# Sequence changes in a minibinder against a molybdopterin synthase sulfur carrier subunit

The starting design is a 92-residue minibinder that lays two helices against its target, the molybdopterin synthase sulfur carrier subunit from Halobacteriales (possibly one domain of the full protein). All structures and binding effects described here are computed, not measured.

Target sequence: MAGDDATVTVEFYGTVRDAIGEKAVERDVASGTSVGAALQAIARDHPDLSALLFTSEERLRPHVNISRNGVPVRELDGPETALEPDDTVTVAPSVSGGSGGAR

Starting design: SNKREAQMNFFLYVAHELIDEYFNVMEDLRELRREARRERRRGRGRDEERRERYRERDRFFERRRRDLREDIEHIFRQFPEVREMIIEVLNR

Modelled complex:
Amino acid sequence: MAGDDATVTVEFYGTVRDAIGEKAVERDVASGTSVGAALQAIARDHPDLSALLFTSEERLRPHVNISRNGVPVRELDGPETALEPDDTVTVAPSVSGGSGGAR
Amino acid sequence: SNKREAQMNFFLYVAHELIDEYFNVMEDLRELRREARRERRRGRGRDEERRERYRERDRFFERRRRDLREDIEHIFRQFPEVREMIIEVLNR
Repeated sequence: MAGDDATVTVEFYGTVRDAIGEKAVERDVASGTSVGAALQAIARDHPDLSALLFTSEERLRPHVNISRNGVPVRELDGPETALEPDDTVTVAPSVSGGSGGAR
Repeated sequence: SNKREAQMNFFLYVAHELIDEYFNVMEDLRELRREARRERRRGRGRDEERRERYRERDRFFERRRRDLREDIEHIFRQFPEVREMIIEVLNR
């Protein structure tokens, strides 16, 4: 109970902001919940967001830009990056759409 | 130092993507308004359904433009370094 819950903030930019209709949401998760799991839980209630973030196999799309406290999760443990109380997750799309083109 | 640098690089990339999208939306707005003017010249303004569709699309693009600007400005406030780097690119 104590120390098991973490309130995290998830901020959305660009087309993902449009898909959810909000700049940010707050979510209570068990401490240590992964970024991927937290995003999956949020997307469950938002089909347009789910389509942008996840494949039909429920894996995070590799071209979606995600950070924890500003540090890209690919420099951490990827989708399995653990969340702690008061963490901020940032979600932004890539205009490249997974084609790999640099702008 | 390395965490601030990673944050800066992340938001530089995100800001660049948002700015590209902002300009795309601006061009979409210009084209929509150009199309709306052409349709008014051909029609006598009696097709309220068509006019309402143009107004709805205009409101959609304007809201999207405003939200993108807000996202970009938010990044610039948090990371003035990103703002300066973007301005240098735009001044070439």

Binder helix 1 runs across the target's strands and adjoining loops, from Val71 to Val95. Binder helix 2 covers target Tyr13 and Gly14 and brings charged side chains up to target Arg17, Asp18 and Lys23. Each step alters the working design, meaning the best so far, and is judged against it. Changes always refer to binder residues.

## 1. p.Arg57Glu/p.Asp67Ile

Both positions lie in helix 2. Arg57 has no steady target contact. Asp67 forms a salt bridge and a backbone hydrogen bond with target Arg17, but sits near the like charge of target Asp18.

The pair is predicted to be advantageous and is carried forward. Glu57 forms a salt bridge with target Arg103, Ile67 packs against target Gly14, Arg17 and Asp18, and binder Arg63 now pairs with Asp18. Relief of repulsion and the new charge pairs may both contribute.

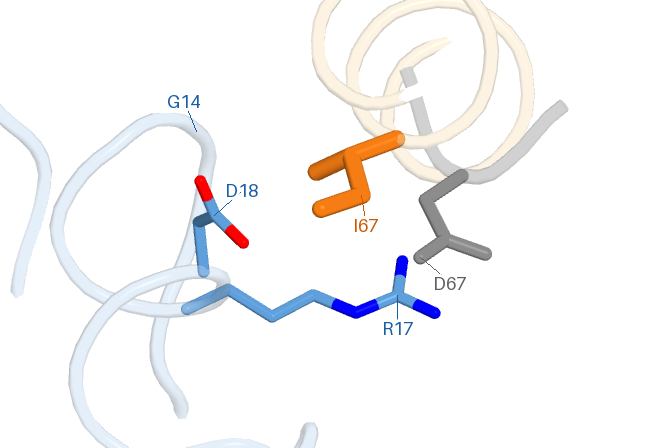
The p.Asp67Ile site, with the old side chain in gray, the new one in orange and target Gly14, Arg17 and Asp18 in blue. Only one of the repeated predictions is pictured each time, with dashes for its possible hydrogen bonds; the text goes by what most predictions agree on, which may be fewer bonds.

## 2. p.Gln7Glu/p.Tyr13Thr/p.Val14Gly

Along helix 1, Gln7 rests on target Gly70, Tyr13 on target Asn65 and Val14 on target Ala92.

This combination is predicted to be severely damaging, and no reliable binding arrangement emerges. Glycine removes the Val14 side chain and tends to destabilize helices, which could explain the loss, although the other changes may share in it.

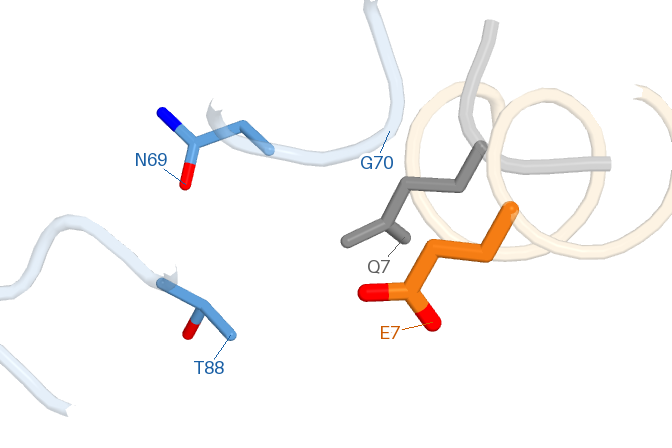
The p.Gln7Glu site with target Asn69, Gly70 and Thr88.

## 3. p.Phe11Ser/p.Arg64Glu/p.Glu70Pro

Phe11 in helix 1 packs against target Tyr13 and Thr90. In helix 2, Arg64 touches target Thr15 and pairs with Asp18, while Glu70 pairs with target Arg17.

The changes are predicted to be very harmful, leaving the binder's placement uncertain. Each is a plausible cause: serine gives up aromatic packing, glutamate would face an acidic partner, and proline disrupts helical hydrogen bonding.

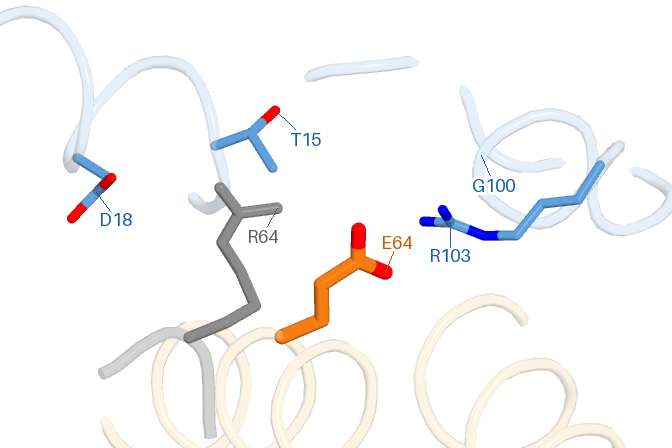
The p.Arg64Glu site with target Thr15, Asp18, Gly100 and Arg103.

## 4. p.Val14Asn/p.His74Leu

Val14 in helix 1 contacts target Ala92, and His74 in helix 2 lies against target Tyr13.

The predicted effect is harmful, and the binder settles in a different position. Asn14 hydrogen-bonds to the backbone of target Pro93, while Leu74 meets target Gly14 and Thr15. These contacts apparently fail to compensate for the original fit, perhaps because a polar amide suits Ala92 less well than valine does.

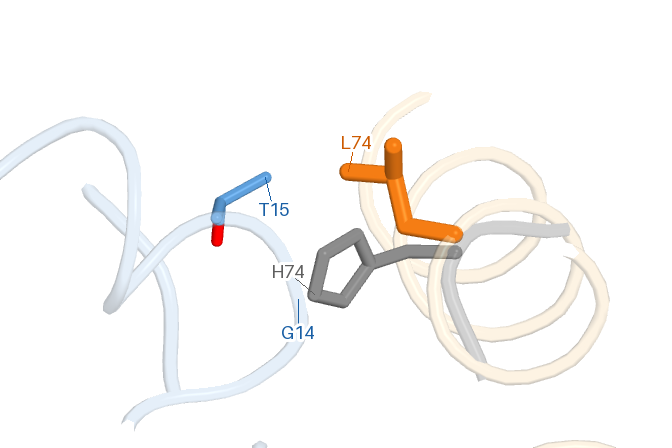
The p.His74Leu site in the superimposed designs, with target Gly14 and Thr15.

## 5. p.Leu68Phe/p.Asp71Glu

In helix 2, Leu68 only grazes target Gly14. Asp71 packs on target Tyr13, hydrogen-bonds to the Gly14 backbone and forms salt bridges with Arg17 and Lys23.

Together the changes are predicted to be strongly damaging. Phe68 merely brushes target Thr15. Glu71 packs on target Tyr13 and Gly14 and still pairs with Arg17, but loses the backbone hydrogen bond and the Lys23 bridge. Since the charge is unchanged, the extra methylene may misplace the carboxylate; the bulkier Phe68 could also interfere.

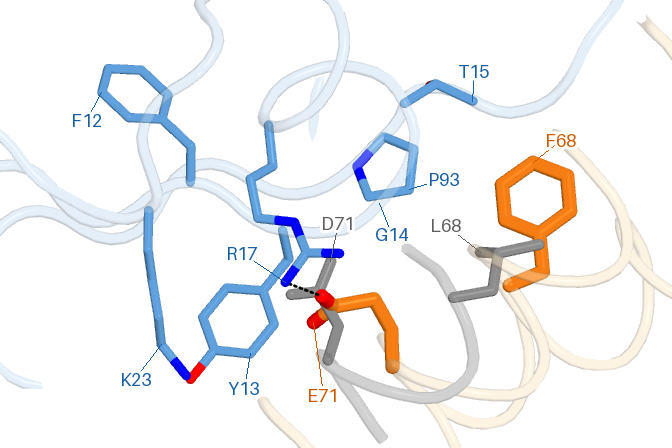
The p.Leu68Phe/p.Asp71Glu sites with target Tyr13, Gly14, Thr15, Arg17 and Lys23.

## 6. p.Ala6Arg/p.Phe10Leu/p.Arg64Gln

In helix 1, Ala6 lightly touches target Gly70 and Val71, and Phe10 sits among target Asn65, Ile66, Ser67, Pro72 and Thr90. Arg64 in helix 2 contacts target Thr15 and Asp18.

The set is predicted to be highly damaging, with no dependable model of the complex. Leucine may not cover the surface that the flat ring does, and neutral glutamine cannot form the salt bridge to Asp18.

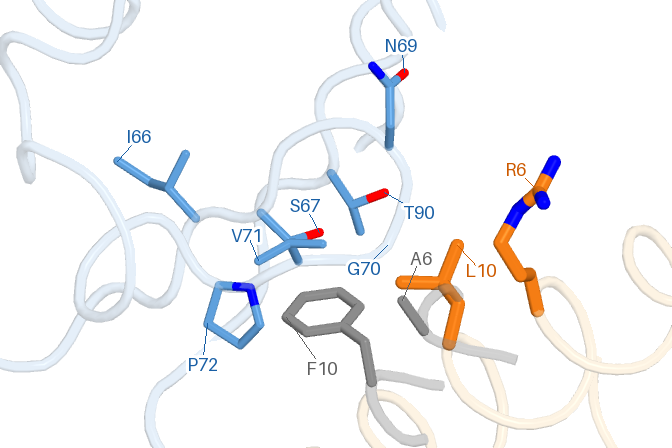
The p.Ala6Arg/p.Phe10Leu sites with target Ile66, Ser67, Gly70, Val71, Pro72 and Thr90.

## 7. p.Tyr13Glu/p.Leu32Thr/p.Ile75Ala

Binder Tyr13 packs on target Asn65, and Leu32, farther along helix 1, has no lasting target contact. Ile75 in helix 2 packs on the target's own Tyr13.

This step is predicted to be very harmful and yields no trustworthy placement. Alanine would leave the target's ring less covered, while threonine at 32 might weaken the binder's fold. Their effects cannot be separated from that of the new charge at 13.

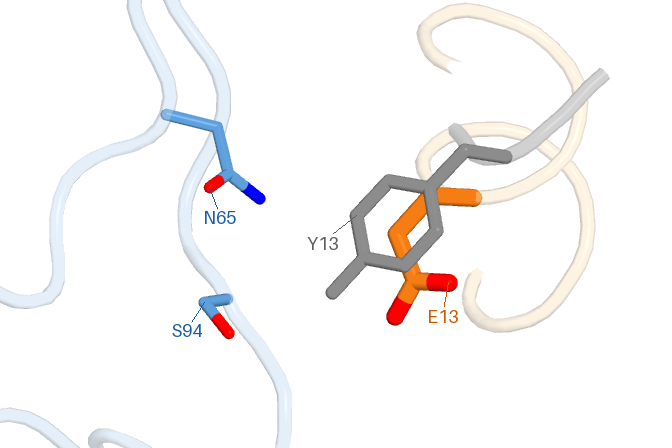
The p.Tyr13Glu site with target Asn65 and Ser94.

## 8. p.Phe10Ser/p.His74Trp

Phe10 occupies the target patch around Ile66, Pro72 and Thr90, and His74 borders target Tyr13.

A severely harmful effect is predicted, and the binder finds no well-defined position. Small, polar serine probably leaves the patch unfilled, and tryptophan may crowd the other side of the interface.

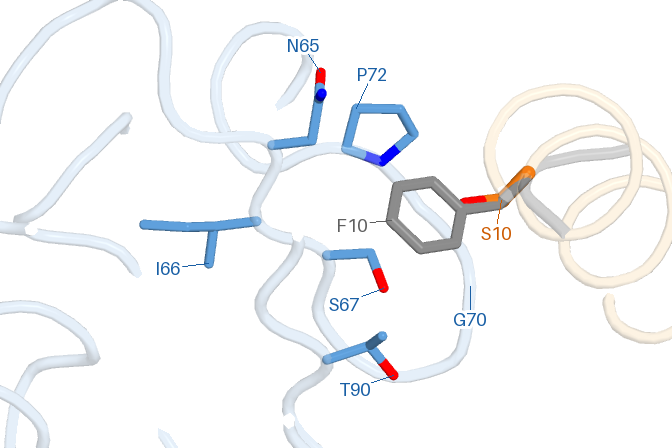
The p.Phe10Ser site in the superimposed designs, with target Asn65, Ile66, Ser67, Pro72 and Thr90.

## 9. p.Glu21Trp/p.Glu57Asp

Glu21 in helix 1 makes only glancing contact with target Val95. Glu57 in helix 2 pairs with target Arg103.

The pair is predicted to be damaging. Trp21 gains packing against target Thr15, Pro93 and Val95, but Asp57 holds no steady contact, and binder Asp71 loses its bridge to target Lys23. Aspartate may be too short to reach Arg103, though the large indole could also carry a cost.

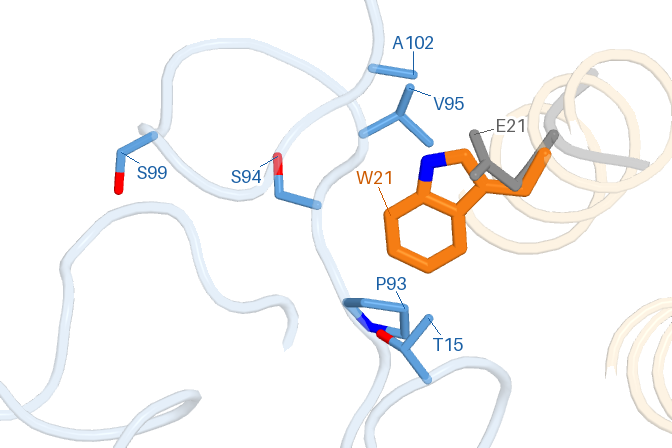
The p.Glu21Trp site with target Thr15, Pro93, Ser94 and Val95.

## 10. p.Phe10Tyr/p.Ile67Glu

Phe10 lies on the target strand from Asn65 to Ser67, beside Pro72 and Thr90. Ile67 covers target Gly14, Arg17 and Asp18.

These changes are predicted to be strongly damaging, with the binding arrangement unresolved. Tyrosine may bury a hydroxyl that has no partner, and glutamate would return negative charge to the vicinity of Asp18.

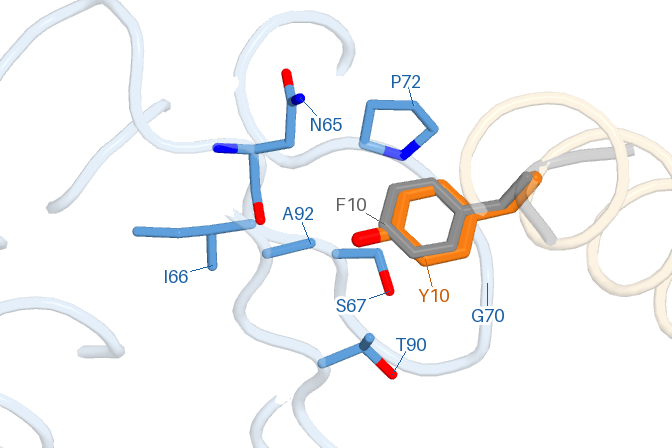
The p.Phe10Tyr site with target Asn65, Ile66, Ser67, Pro72, Thr90 and Ala92.

## 11. p.Phe11Ser/p.Glu57Gln

Phe11 packs against target Tyr13 and Thr90, and Glu57 reaches target Arg103.

The result is predicted to be harmful. Neither new side chain keeps a steady target contact, so lost ring packing and a lost charge pair may each play a part. The binder still docks with Ser11, which suggests that this change alone does not account for the larger loss in step 3.

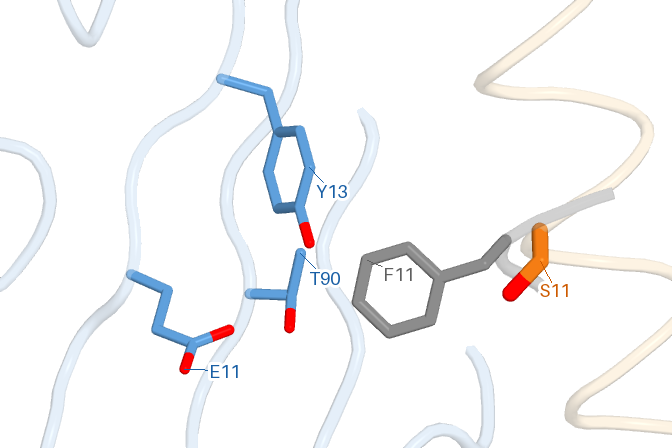
The p.Phe11Ser site with target Glu11, Tyr13 and Thr90.

## 12. p.Ala6Lys/p.Glu21Leu

In helix 1, Ala6 skims target Gly70 and Val71, while Glu21 skims target Val95.

The changes are predicted to be helpful and join the working design. Lys6 keeps the light contacts and extends toward target Glu75, and Leu21 packs on target Pro93 and Val95. Binder Leu18 and Leu68 gain packing on target Pro93 and Gly14, respectively, although the bridge from binder Asp71 to target Lys23 is lost. Leucine plausibly suits this nonpolar loop better than glutamate, and lysine complements the nearby acid.

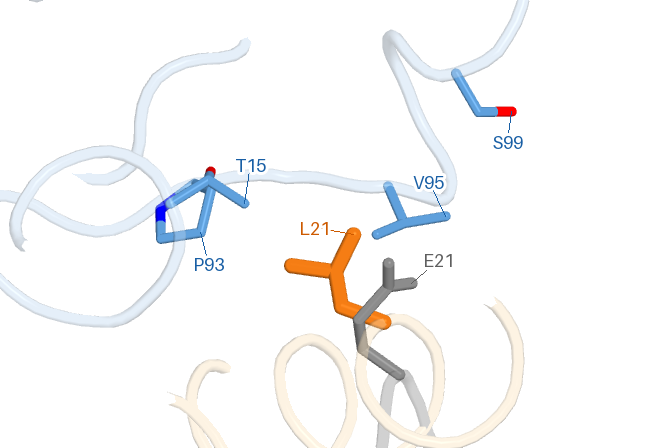
The p.Glu21Leu site with target Thr15, Pro93, Val95 and Ser99.

## 13. p.Phe10Leu/p.Ile67Leu/p.Glu70Tyr

Phe10 fills its patch between target Asn65, Pro72 and Thr90. In helix 2, Ile67 packs on target Gly14, Arg17 and Asp18, and Glu70 pairs with Arg17.

The combination is predicted to be severely damaging, and no credible placement results. Tyrosine cannot preserve the salt bridge, and both leucines alter packing shapes. Leu10 is shared with step 6, which makes it a likely contributor.

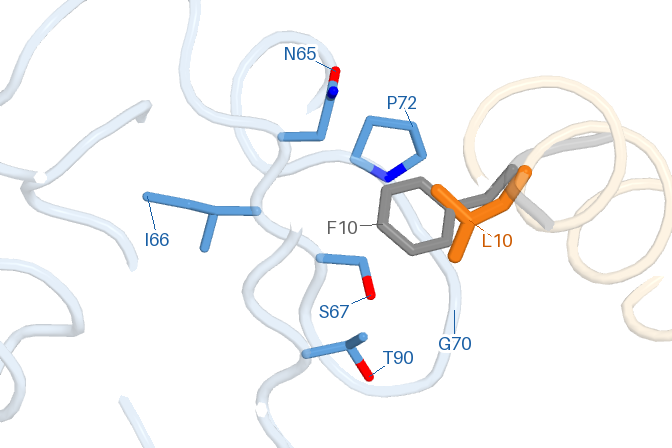
The p.Phe10Leu site in the superimposed designs, with target Asn65, Ile66, Ser67, Pro72 and Thr90.

## 14. p.Tyr13Trp/p.Ile67Asp

Binder Tyr13 rests on target Asn65, and Ile67 on target Gly14, Arg17 and Asp18.

The predicted effect is very harmful. Trp13 hardly reaches Asn65, while Asp67 recovers its original bonds to Arg17. Binder Leu21, Arg63 and Arg64 lose contact with target Val95, Asp18 and Thr15, respectively. Binder Lys3, Lys6 and Asp71 gain contacts with target Val71, Glu75 and Lys23, evidently without compensating. The pattern fits step 1, suggesting that an acid at 67 is unfavorable beside Asp18, although tryptophan may add to the cost.

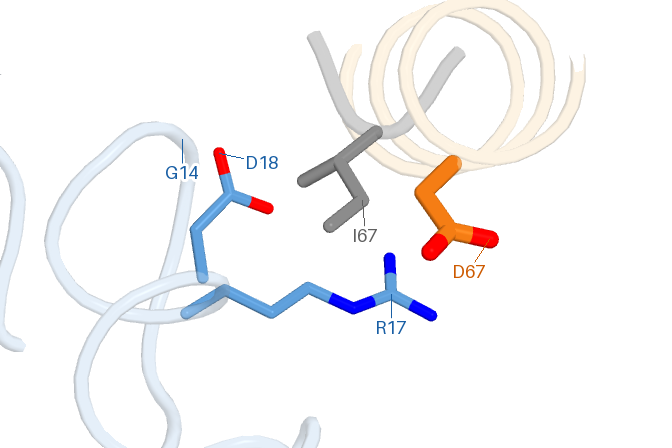
The p.Ile67Asp site with target Gly14, Arg17 and Asp18.

## 15. p.Phe10Leu/p.Phe11Thr

These neighboring rings in helix 1 both touch target Thr90. Phe10 also covers target Asn65, Ile66, Ser67 and Pro72, and Phe11 reaches target Tyr13.

Replacing them is predicted to be highly damaging, and the complex cannot be modelled with confidence. Smaller side chains probably leave the strands poorly covered. Since docking survives the loss of Phe11 in step 11, Phe10 appears the more critical.

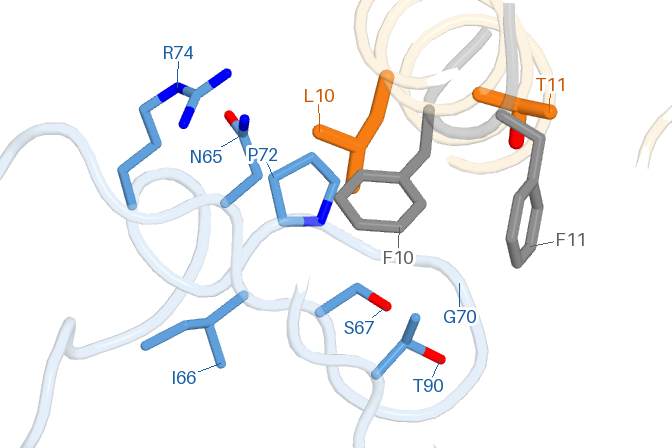
The p.Phe10Leu/p.Phe11Thr sites in the superimposed designs, with target Asn65, Ile66, Ser67, Pro72 and Thr90.

## 16. p.Tyr13Thr/p.Glu17Ala/p.His74Asp

In helix 1, Tyr13 packs on target Asn65, and Glu17 hydrogen-bonds to the backbone of target Val95 and Ser96. His74 in helix 2 contacts target Tyr13.

The set is predicted to be advantageous and becomes the working design. Thr13 only brushes Asn65, Ala17 packs on target Ser94 and Val95, and Asp74 lightly touches target Tyr13 and Lys23. Binder Asp71 regains its bridge to Lys23, while Leu21 loses target Val95. Smaller side chains may let the target loop sit closer, and an added acid may suit Lys23, but the contacts do not identify the cause. The presence of Thr13 here points to the other changes as the problem in step 2.

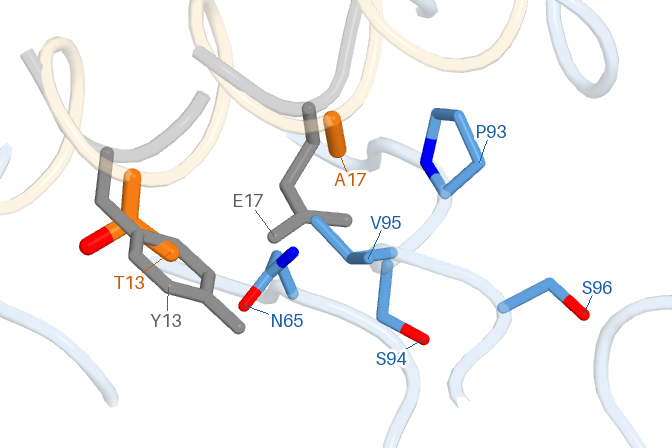
The p.Tyr13Thr/p.Glu17Ala sites with target Asn65, Pro93, Ser94, Val95 and Ser96.

## 17. p.Glu39Ala/p.Tyr54Phe/p.Arg92Gln

Glu39 in helix 1, Tyr54 in helix 2 and Arg92 at the binder's C terminus all lack steady target contacts.

The changes are predicted to be harmless but bring no gain, so they are not kept. The replacements do not engage the target either, which probably explains the neutral result.

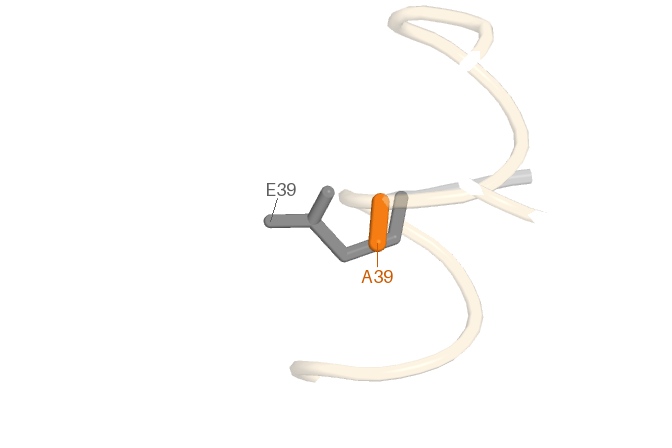
The p.Glu39Ala site, with no target residue close enough to be drawn.

## The final design

The best design is that of step 16, carrying p.Ala6Lys/p.Tyr13Thr/p.Glu17Ala/p.Glu21Leu/p.Arg57Glu/p.Asp67Ile/p.His74Asp. It is predicted to bind far better than the starting design, and its interface is modelled with confidence.

Final sequence: SNKREKQMNFFLTVAHALIDLYFNVMEDLRELRREARRERRRGRGRDEERRERYREEDRFFERRRRILREDIEDIFRQFPEVREMIIEVLNR

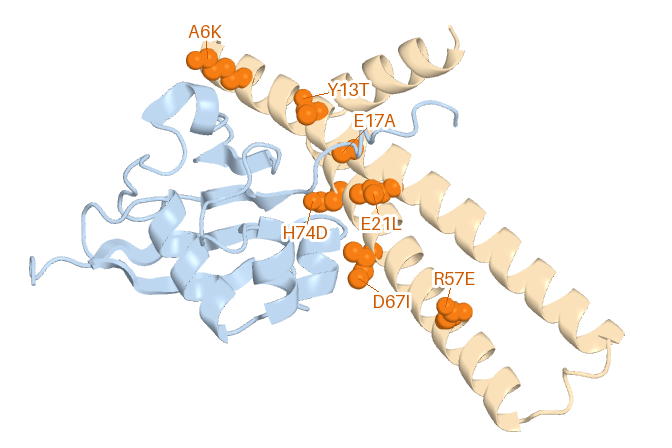
The final complex, with the target in pale blue, the binder in pale orange and side chains that differ from the start as orange spheres.

## What the target wants from a binder

On helix 1, the predictions favor phenylalanine at position 10, over target Asn65, Ile66, Ser67, Pro72 and Thr90. Every variant replacing it loses a defined placement, though each carries other changes too. Nonpolar Phe11, Val14 and Leu18 cover target Tyr13, Thr90, Ala92 and Pro93, with Ala17 and Leu21 following the adjoining loop. Gln7 hydrogen-bonds to the backbone of target Asn69, and Lys6 pairs with target Glu75 in the final model. Position 13 needs no aromatic ring.

On helix 2, the predictions favor matched charges around a nonpolar center. Binder Arg63 and Arg64 face target Asp18, Glu70 and the short Asp71 face target Arg17, and Asp71 also binds the target's Gly14 backbone and Lys23. Ile67 and Leu68 cover target Gly14, and Ile75 covers target Tyr13. Glutamate at 57 accompanies better predictions than aspartate or glutamine, although its bridge to target Arg103 is not among the final model's steady contacts.

The predictions argue against acids at 64 or 67 near target Asp18, a longer side chain at 71, loss of the rings at 10 and 11, and glycine or proline within the contacting helices. Because the changes come in groups, these preferences are inferences about individual positions.